The target was a resolvase/invertase-type recombinase catalytic domain-containing protein from Alphaproteobacteria, possibly a single domain of the full protein. Its binding site combined a helix face, neighbouring strands and the loop connecting them.

Target sequence: MAPEHPKSGTTWGYILSAKGRPPAKRQRQDISLHGVVEQVWWDQFEGRTTRPRKHLIQREQLLLALGPGDKVVVAAPECLGLSKSDANWFLTELANREALLLVIAGTIVVDPGGSTRDLAAAVGRFQNKLRT

The binder was a nanobody of 120 residues, starting from this sequence: QLQLQESGPGLVKPSETLSLTCTVSGGSTSFSDYEDSWIRQPPGKGLEWIGWIWGGENTFYNPSLKNRVTISVDTSKNQFSLKLSSVTAADTAVYYCARLKLYTFGLSSRGQGTLVTVSS

Predicted structure:
Amino acid sequence: MAPEHPKSGTTWGYILSAKGRPPAKRQRQDISLHGVVEQVWWDQFEGRTTRPRKHLIQREQLLLALGPGDKVVVAAPECLGLSKSDANWFLTELANREALLLVIAGTIVVDPGGSTRDLAAAVGRFQNKLRT
Amino acid sequence: QLQLQESGPGLVKPSETLSLTCTVSGGSTSFSDYEDSWIRQPPGKGLEWIGWIWGGENTFYNPSLKNRVTISVDTSKNQFSLKLSSVTAADTAVYYCARLKLYTFGLSSRGQGTLVTVSS
Repeated sequence: MAPEHPKSGTTWGYILSAKGRPPAKRQRQDISLHGVVEQVWWDQFEGRTTRPRKHLIQREQLLLALGPGDKVVVAAPECLGLSKSDANWFLTELANREALLLVIAGTIVVDPGGSTRDLAAAVGRFQNKLRT
Repeated sequence: QLQLQESGPGLVKPSETLSLTCTVSGGSTSFSDYEDSWIRQPPGKGLEWIGWIWGGENTFYNPSLKNRVTISVDTSKNQFSLKLSSVTAADTAVYYCARLKLYTFGLSSRGQGTLVTVSS
């Protein structure tokens, strides 16, 4: 039986502290309850921006560290980015790097070659409900 | 560079307390910027998170183990410890300590692991 996906890869946690997102400690607790991660990347941001990639420095460094088959664990959809378009960009970058994504709230998994459309829509609907 | 080493008895009798110590070397003597944690891997199973201590004071334990777990620090020895009470054979595992820098990316490390067998 041939494997369909890489069996090993690094599991990373990502935490985004910003308005409308859970506190960093709660995000860390949720990630810990879900499973063991090798490293956690943390961004904090307050205010508004049209240039989220300039401000989410550790998310950029996480993308540089990713390899195929790696997994990123995030507490909730709103923790993927500072806006719908920013979160969608991050989802696209994860898919391009053949990384898996687990969003604990909503239990969403993204894999290489899978559709990210449903997750992007869910993130958009969630962020719209928050009026961010 | 940063190294973590588990130490403690490799054999513990049922109903007794499993006690392990993690010695941190090659890094900061301050605990204030770190998450220090214990993880275990039972034979033939995946890794299971036990708990962590943030800044040497704030603990969070796996709910399935929480009434049996104590994590503490001894800053003078650059050590943090695990006590797991009332052990049974189900607690037989390889135990790892780990350190993670809080609030920013930093080097993380996990020890080599130590097997603890719970047996009469």

All structures and changes in binding described here were computed, and none was measured. Residues are numbered sequentially along each chain, not by an antibody scheme.

At the start, the nanobody's CDR2 loop lay mainly against the target's helix, CDR1 reached the same helix, and CDR3 ran along the strands. Framework residues met the helix and connecting loop. Each trial edited the best design so far, called the working design, and was compared with it.

## Trial 1: Position 104

The edit put glycine in place of Thr104, a CDR3 residue that grazed the target's Trp42 and Gln58. Predicted affinity decreased, and threonine stayed. The model found no reliable pose, so contacts could not explain the loss; glycine may have loosened the loop.

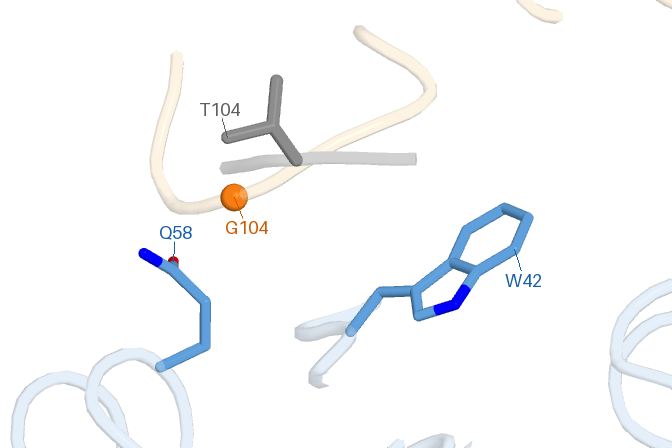
Glycine in place of Thr104 near target Trp42 and Gln58, with the old side chain gray, the new residue orange and target residues blue. Only one of the repeated predictions is pictured each time, with dashes for its possible hydrogen bonds; the text goes by what most predictions agree on, which may be fewer bonds.

## Trial 2: Position 100

CDR3 received phenylalanine in place of Leu100, which rested against target Val40. The variant was expected to be a weaker binder and was dropped. Its placement was uncertain, though a rigid ring may have been too bulky here.

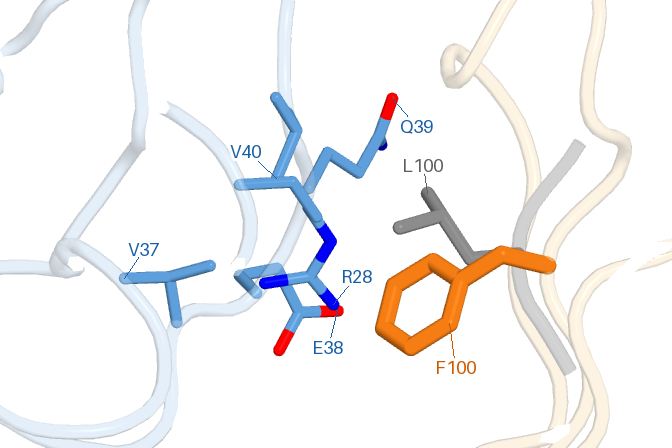
Phenylalanine in place of Leu100, with target Arg28 and Val37 through Val40.

## Trial 3: Position 35

This trial tested aspartate in place of Glu35, the CDR1 residue forming a salt bridge with target Arg28. Predicted affinity decreased sharply, so glutamate remained. No dependable pose emerged. Aspartate keeps the charge but is one carbon shorter, which suggested that reach also mattered.

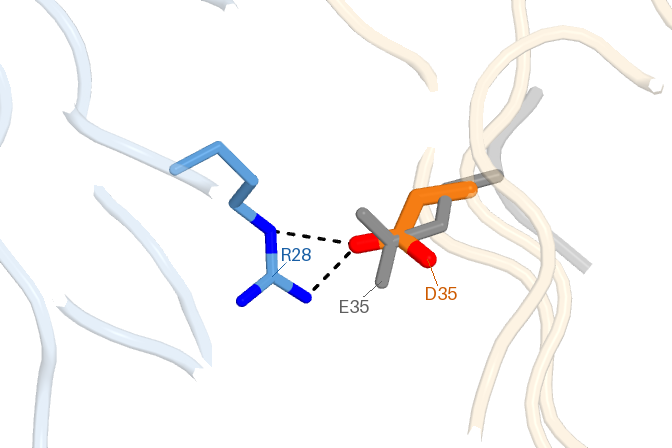
Aspartate in place of Glu35, with target Arg28.

## Trial 4: Position 58

CDR2 took serine in place of Asn58, which only brushed target Lys25. The edit was predicted to stabilize the complex and entered the working design. Serine formed a hydrogen bond with Lys25, while the binder's Trp52 stopped packing against that lysine. The shorter side chain probably positioned its oxygen better for the lysine's amino group.

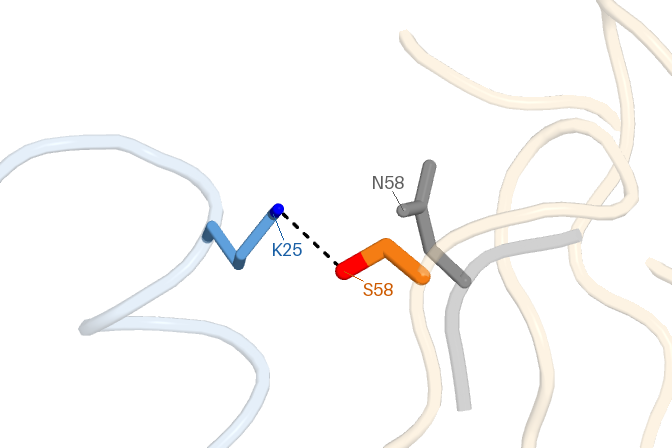
Serine in place of Asn58, with target Lys25.

## Trial 5: Positions 105 and 107

Two CDR3 edits came together: glycine in place of Phe105 and threonine in place of Leu107. Phe105 lay against target Gln39 and Trp41, its backbone hydrogen-bonded to target Gln58; Leu107 had no steady partner. The variant was predicted to bind more tightly, and both edits were kept.

Gly105 only skimmed target Val40 and Trp42, but Thr107 hydrogen-bonded to target Gln39, and a backbone hydrogen bond joined binder Gly106 to target Val40. Binder Tyr103 gained packing against target Gln44, and binder Trp52 returned to target Lys25. The loop may have settled closer along the strand, though neither edit could be credited alone.

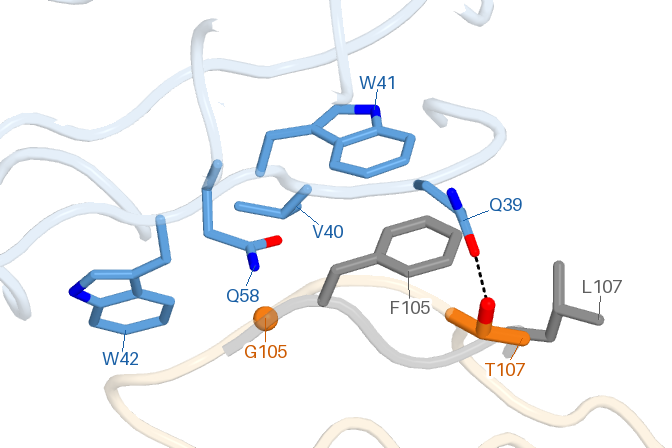
Glycine in place of Phe105 and threonine in place of Leu107, with target Gln39 through Trp42 and Gln58.

## Trial 6: Positions 104 and 105

The edits were phenylalanine in place of Thr104 and valine in place of Gly105. Both old residues lightly touched target Trp42, with Thr104 also near target Gln58 and Gly105 near target Val40. By the model, the variant was far less likely to bind, and it was discarded.

Phe104 remained peripheral and Val105 found no steady partner. Binder Trp54 gained contact with target Ala24, and the backbone of binder Gly106 bonded to target Gln39. These contacts did not explain the loss; loop strain was one possibility.

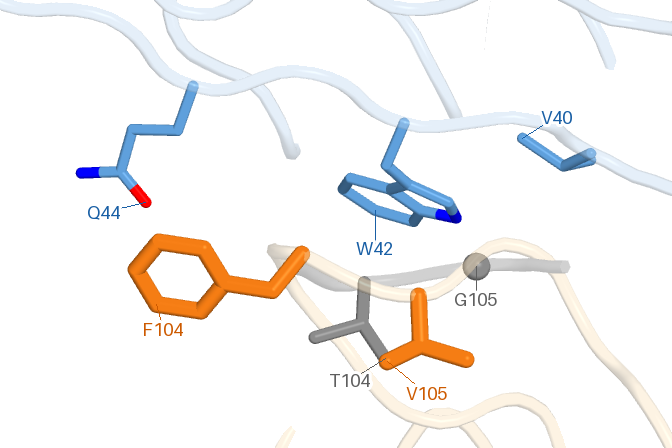
Phenylalanine in place of Thr104 and valine in place of Gly105, with target Val40, Trp42 and Gln44.

## Trial 7: Positions 54 and 104

Tyrosine in place of Trp54 accompanied serine in place of Thr104. The CDR2 tryptophan covered target Lys25, Arg28 and Trp42, whereas the threonine made only glancing contact. The pair was predicted to destabilize the complex greatly and was not kept. No pose was reliable. Tyrosine may have been too small to span helix and strand, but serine could also have contributed.

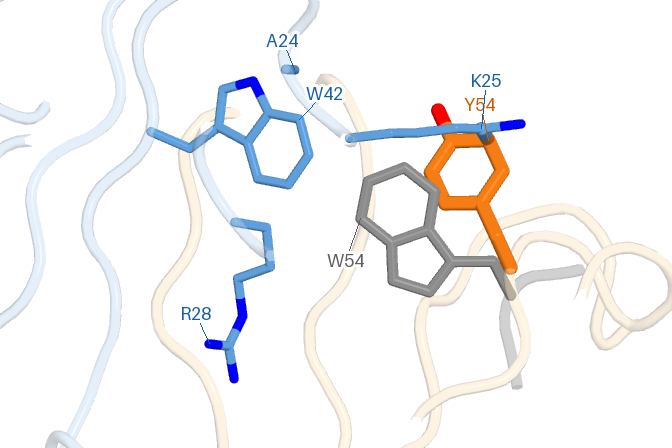
Tyrosine in place of Trp54, with target Ala24, Lys25, Arg28 and Trp42.

## Trial 8: Positions 103 and 108

CDR3 received glycine in place of Tyr103 and aspartate in place of Ser108. The tyrosine packed against target Ala24, Trp42 and Gln44; the serine grazed target Glu38. Predicted affinity increased, and both edits were carried forward.

The Gly103 backbone hydrogen-bonded to target Gln44, binder Trp54 gained packing against target Ala24, and Asp108 had no lasting contact. Removing the ring perhaps let the backbone approach, although aspartate's contribution could not be separated.

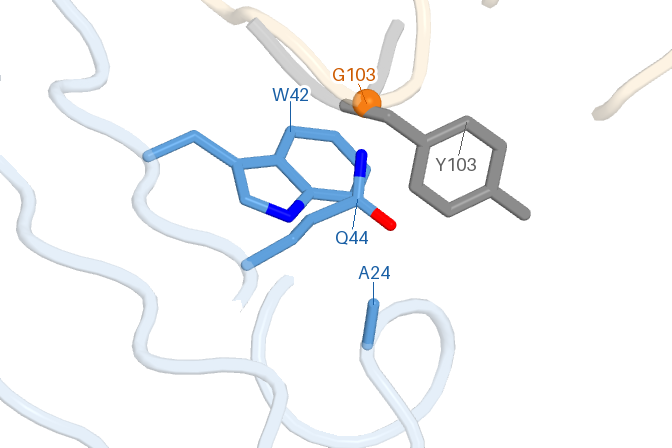
Glycine in place of Tyr103, with target Ala24, Trp42 and Gln44.

## Trial 9: Positions 58 and 60

In CDR2, glycine in place of Ser58 came with leucine in place of Phe60. Serine had bonded to target Lys25, and phenylalanine had covered target Gln29 and Leu33. The variant was expected to be a much weaker binder and was set aside.

Gly58 lost the bond, and Leu60 reached only Gln29. Binder Trp49 picked up target Leu33, but binder Ile39 and Trp52 lost their packing against target Val36 and Arg28, respectively. The smaller residues probably loosened the fit along the helix.

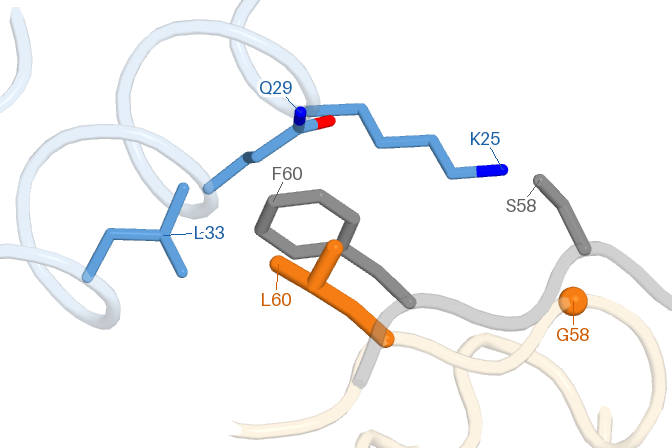
Glycine in place of Ser58 and leucine in place of Phe60, with target Lys25, Gln29 and Leu33.

## Trial 10: Position 104

Glycine in place of Thr104 recurred in the altered CDR3, where threonine still brushed target Trp42 and Gln58. The variant was predicted to bind more weakly, so threonine stayed. Gly104 skimmed target Trp42 and Gln44. Binder Leu100 gained contact with that tryptophan, but binder Gly106 lost its bond to target Val40. Threonine may therefore have helped hold the loop's shape.

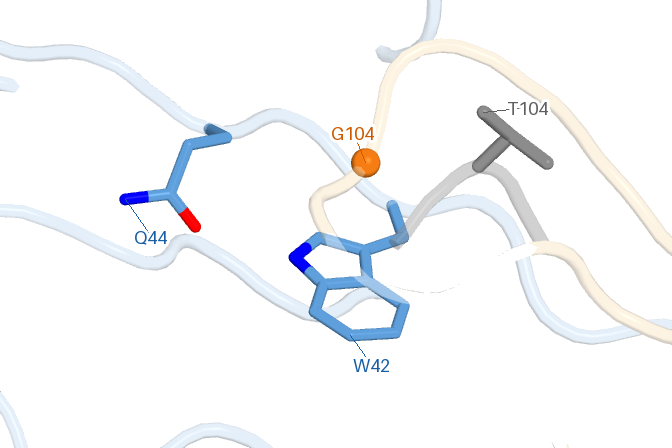
Glycine in place of Thr104, with target Trp42 and Gln44.

## Trial 11: Positions 35 and 106

This trial combined aspartate in place of Glu35 with phenylalanine in place of Gly106. Glutamate had packed and paired with target Arg28, and glycine had bonded to the backbone of target Val40. Predicted affinity decreased steeply, and neither edit was retained.

Asp35 still made the salt bridge but lost the packing. Phe106 lost the backbone bond, merely grazing target Gln39, Val40 and Gln58. Binder Phe60 gained target Ser32 while binder Ile39 left target Val36, suggesting a shifted fit.

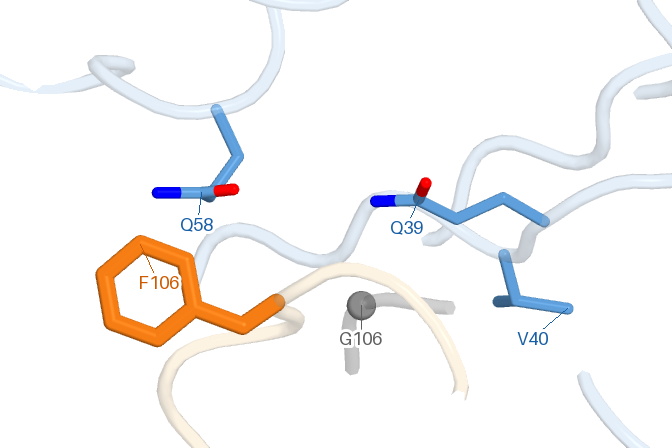
Phenylalanine in place of Gly106, with target Gln39, Val40 and Gln58.

## Trial 12: Positions 60 and 104

The variant carried tyrosine in place of Phe60, which lay on target Gln29 and Leu33, and methionine in place of Thr104, which brushed target Trp42 and Gln58. It was less likely to bind, by the model, and was dropped. Both new residues kept the old contacts, leaving the loss unexplained.

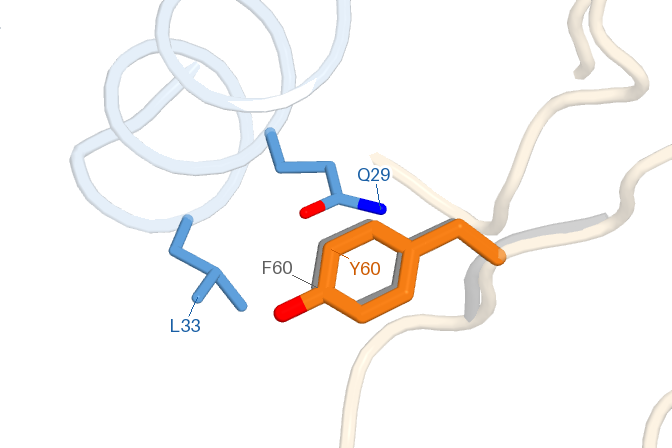
Tyrosine in place of Phe60, with target Gln29 and Leu33.

## Trial 13: Positions 35 and 54

Glutamine in place of Glu35 was paired with aspartate in place of Trp54. Both old residues contacted target Arg28, and the tryptophan also covered target Ala24, Lys25 and Trp42. The variant was predicted to bind far more weakly and was rejected. The model could not place it with confidence. Losing the salt bridge, the broad aromatic surface or both was the likely cause.

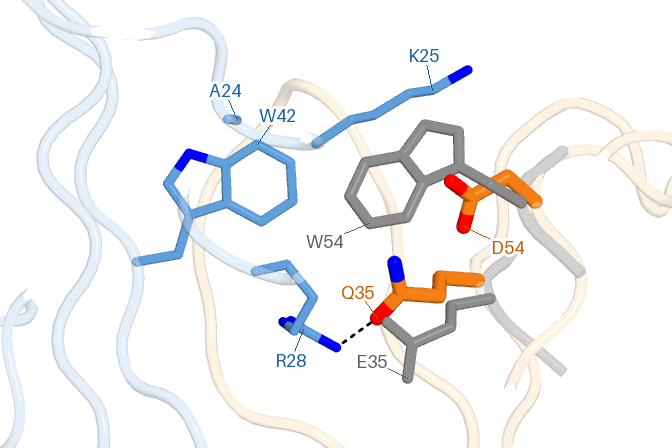
Glutamine in place of Glu35 and aspartate in place of Trp54, with target Ala24, Lys25, Arg28 and Trp42.

## Trial 14: Position 100

The edit was glutamine in place of Leu100, a hydrophobic partner of target Val40. It was predicted to destabilize the complex severely, so leucine remained. Gln100 kept the packing and hydrogen-bonded to that valine's backbone, but binder Gly106 and Thr107 lost their bonds to target Val40 and Gln39. The amide probably competed with the rest of CDR3 for the strand.

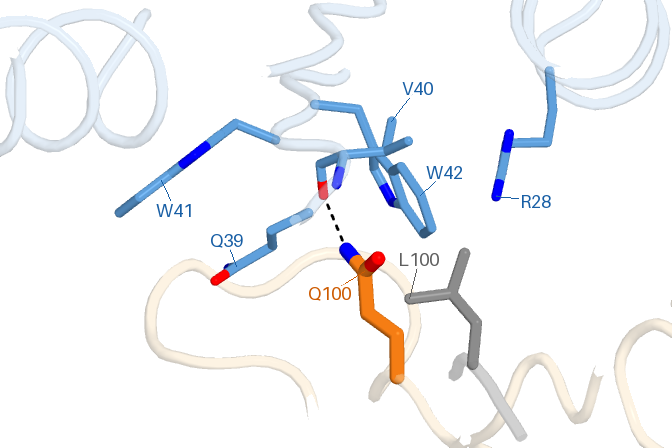
Glutamine in place of Leu100, with target Arg28 and Gln39 through Trp42.

## Trial 15: Positions 103 and 106

CDR3 took alanine in place of Gly103 and asparagine in place of Gly106. The glycine backbones had bonded to target Gln44 and Val40, respectively. Predicted affinity decreased, and the glycines stayed.

Both bonds gave way to light contacts. Binder Trp54, Leu100 and Thr107 also lost their respective holds on target Ala24, Val40 and Gln39. Adding side chains may have pushed the loop off the strand.

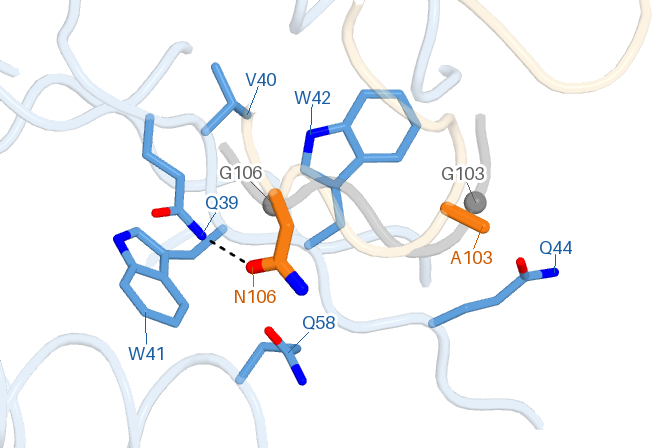
Alanine in place of Gly103 and asparagine in place of Gly106, with target Gln39 through Trp42, Gln44 and Gln58.

## Trial 16: Position 35

Here the binder had arginine in place of Glu35, the salt-bridge partner of target Arg28. By the model, it was much less likely to bind, and the working design stood. No trustworthy pose resulted, plausibly because two positive charges would face each other.

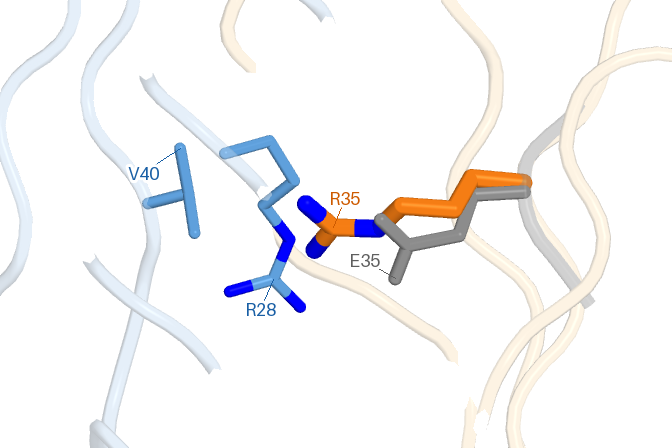
Arginine in place of Glu35, laid onto the earlier design's pose, with target Arg28 and Val40.

## Trial 17: Positions 104 and 106

Tryptophan in place of Thr104 came with asparagine in place of Gly106. Threonine had skimmed target Trp42 and Gln58, while glycine had bonded to target Val40. The result was expected to be a weaker binder and was not kept.

Trp104 added no contact. Asn106 leaned on target Trp41, but the backbone bond vanished, as did the bond from binder Thr107 to target Gln39. The new packing apparently did not compensate.

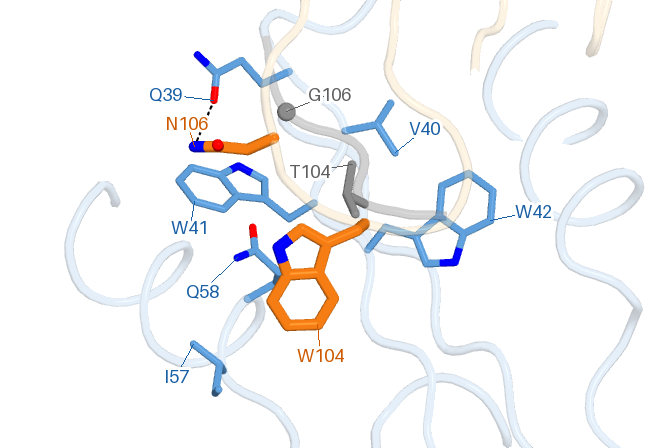
Tryptophan in place of Thr104 and asparagine in place of Gly106, with target Gln39 through Trp42, Ile57 and Gln58.

## Trial 18: Position 52

CDR2 received tyrosine in place of Trp52, which lay across target Lys25, Arg28 and Gln29 and hydrogen-bonded to target Ser32. Predicted affinity decreased greatly, so tryptophan stayed. Tyr52 retained only the packing against Arg28. Its single ring probably could replace neither the indole's breadth nor its well-placed hydrogen-bond donor.

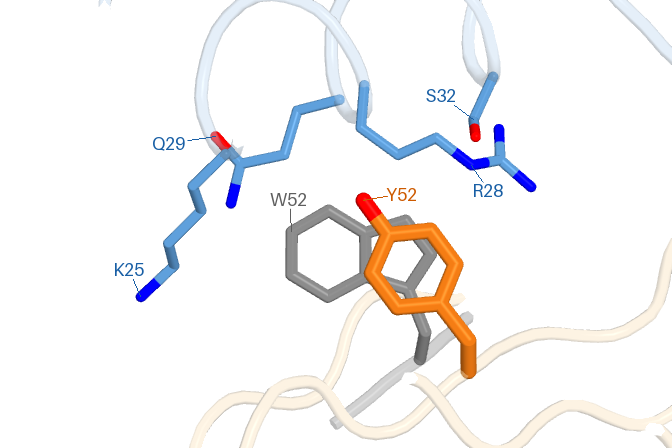
Tyrosine in place of Trp52, with target Lys25, Arg28, Gln29 and Ser32.

## The best design and what the target favored

The best design emerged from trial 8 and differed from the start by Ser58, Gly103, Gly105, Thr107 and Asp108. It was predicted to bind far more tightly than the start, with moderate confidence in the modelled interface.

Final sequence: QLQLQESGPGLVKPSETLSLTCTVSGGSTSFSDYEDSWIRQPPGKGLEWIGWIWGGESTFYNPSLKNRVTISVDTSKNQFSLKLSSVTAADTAVYYCARLKLGTGGTDSRGQGTLVTVSS

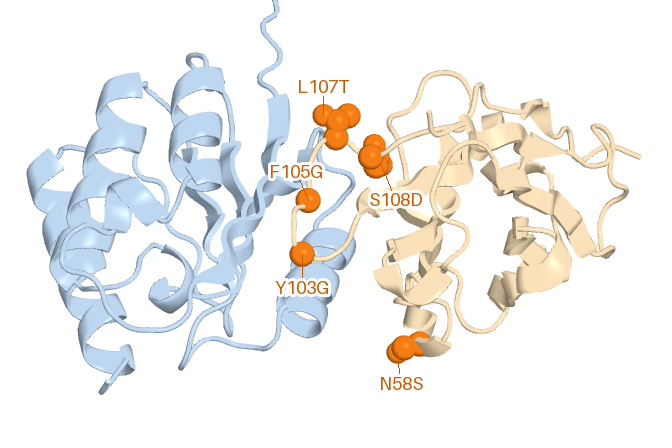
The whole final complex, with the target pale blue, the binder pale orange and side chains that differ from the start as orange spheres.

Against the target's helix, the predictions favored broad aromatic side chains supported by well-placed polar groups. Binder Glu35 supplied the charge and length suited to target Arg28, and the small hydroxyl-bearing Ser58 met target Lys25. Binder Trp52, Trp54 and Phe60 covered the helix, though of these only Trp52 was edited alone. The framework's Ile39, Leu47, Trp49 and Pro63 packed around target Ser32, Leu33 and Val36 and were never varied.

Along the strands, the predictions favored a CDR3 that could bring its backbone close: glycine at binder positions 103, 105 and 106, threonine at 104, and threonine at 107 to bond with target Gln39. Much of that evidence came from paired edits. The binder's Leu100 and Leu102 provided hydrophobic contact with target Val40 and Trp42.

The predictions argued against shortening the acid at binder position 35 or reversing its charge, shrinking the CDR2 aromatics, putting phenylalanine or glutamine at 100, removing the side chain at 104, and adding side chains at those CDR3 glycines.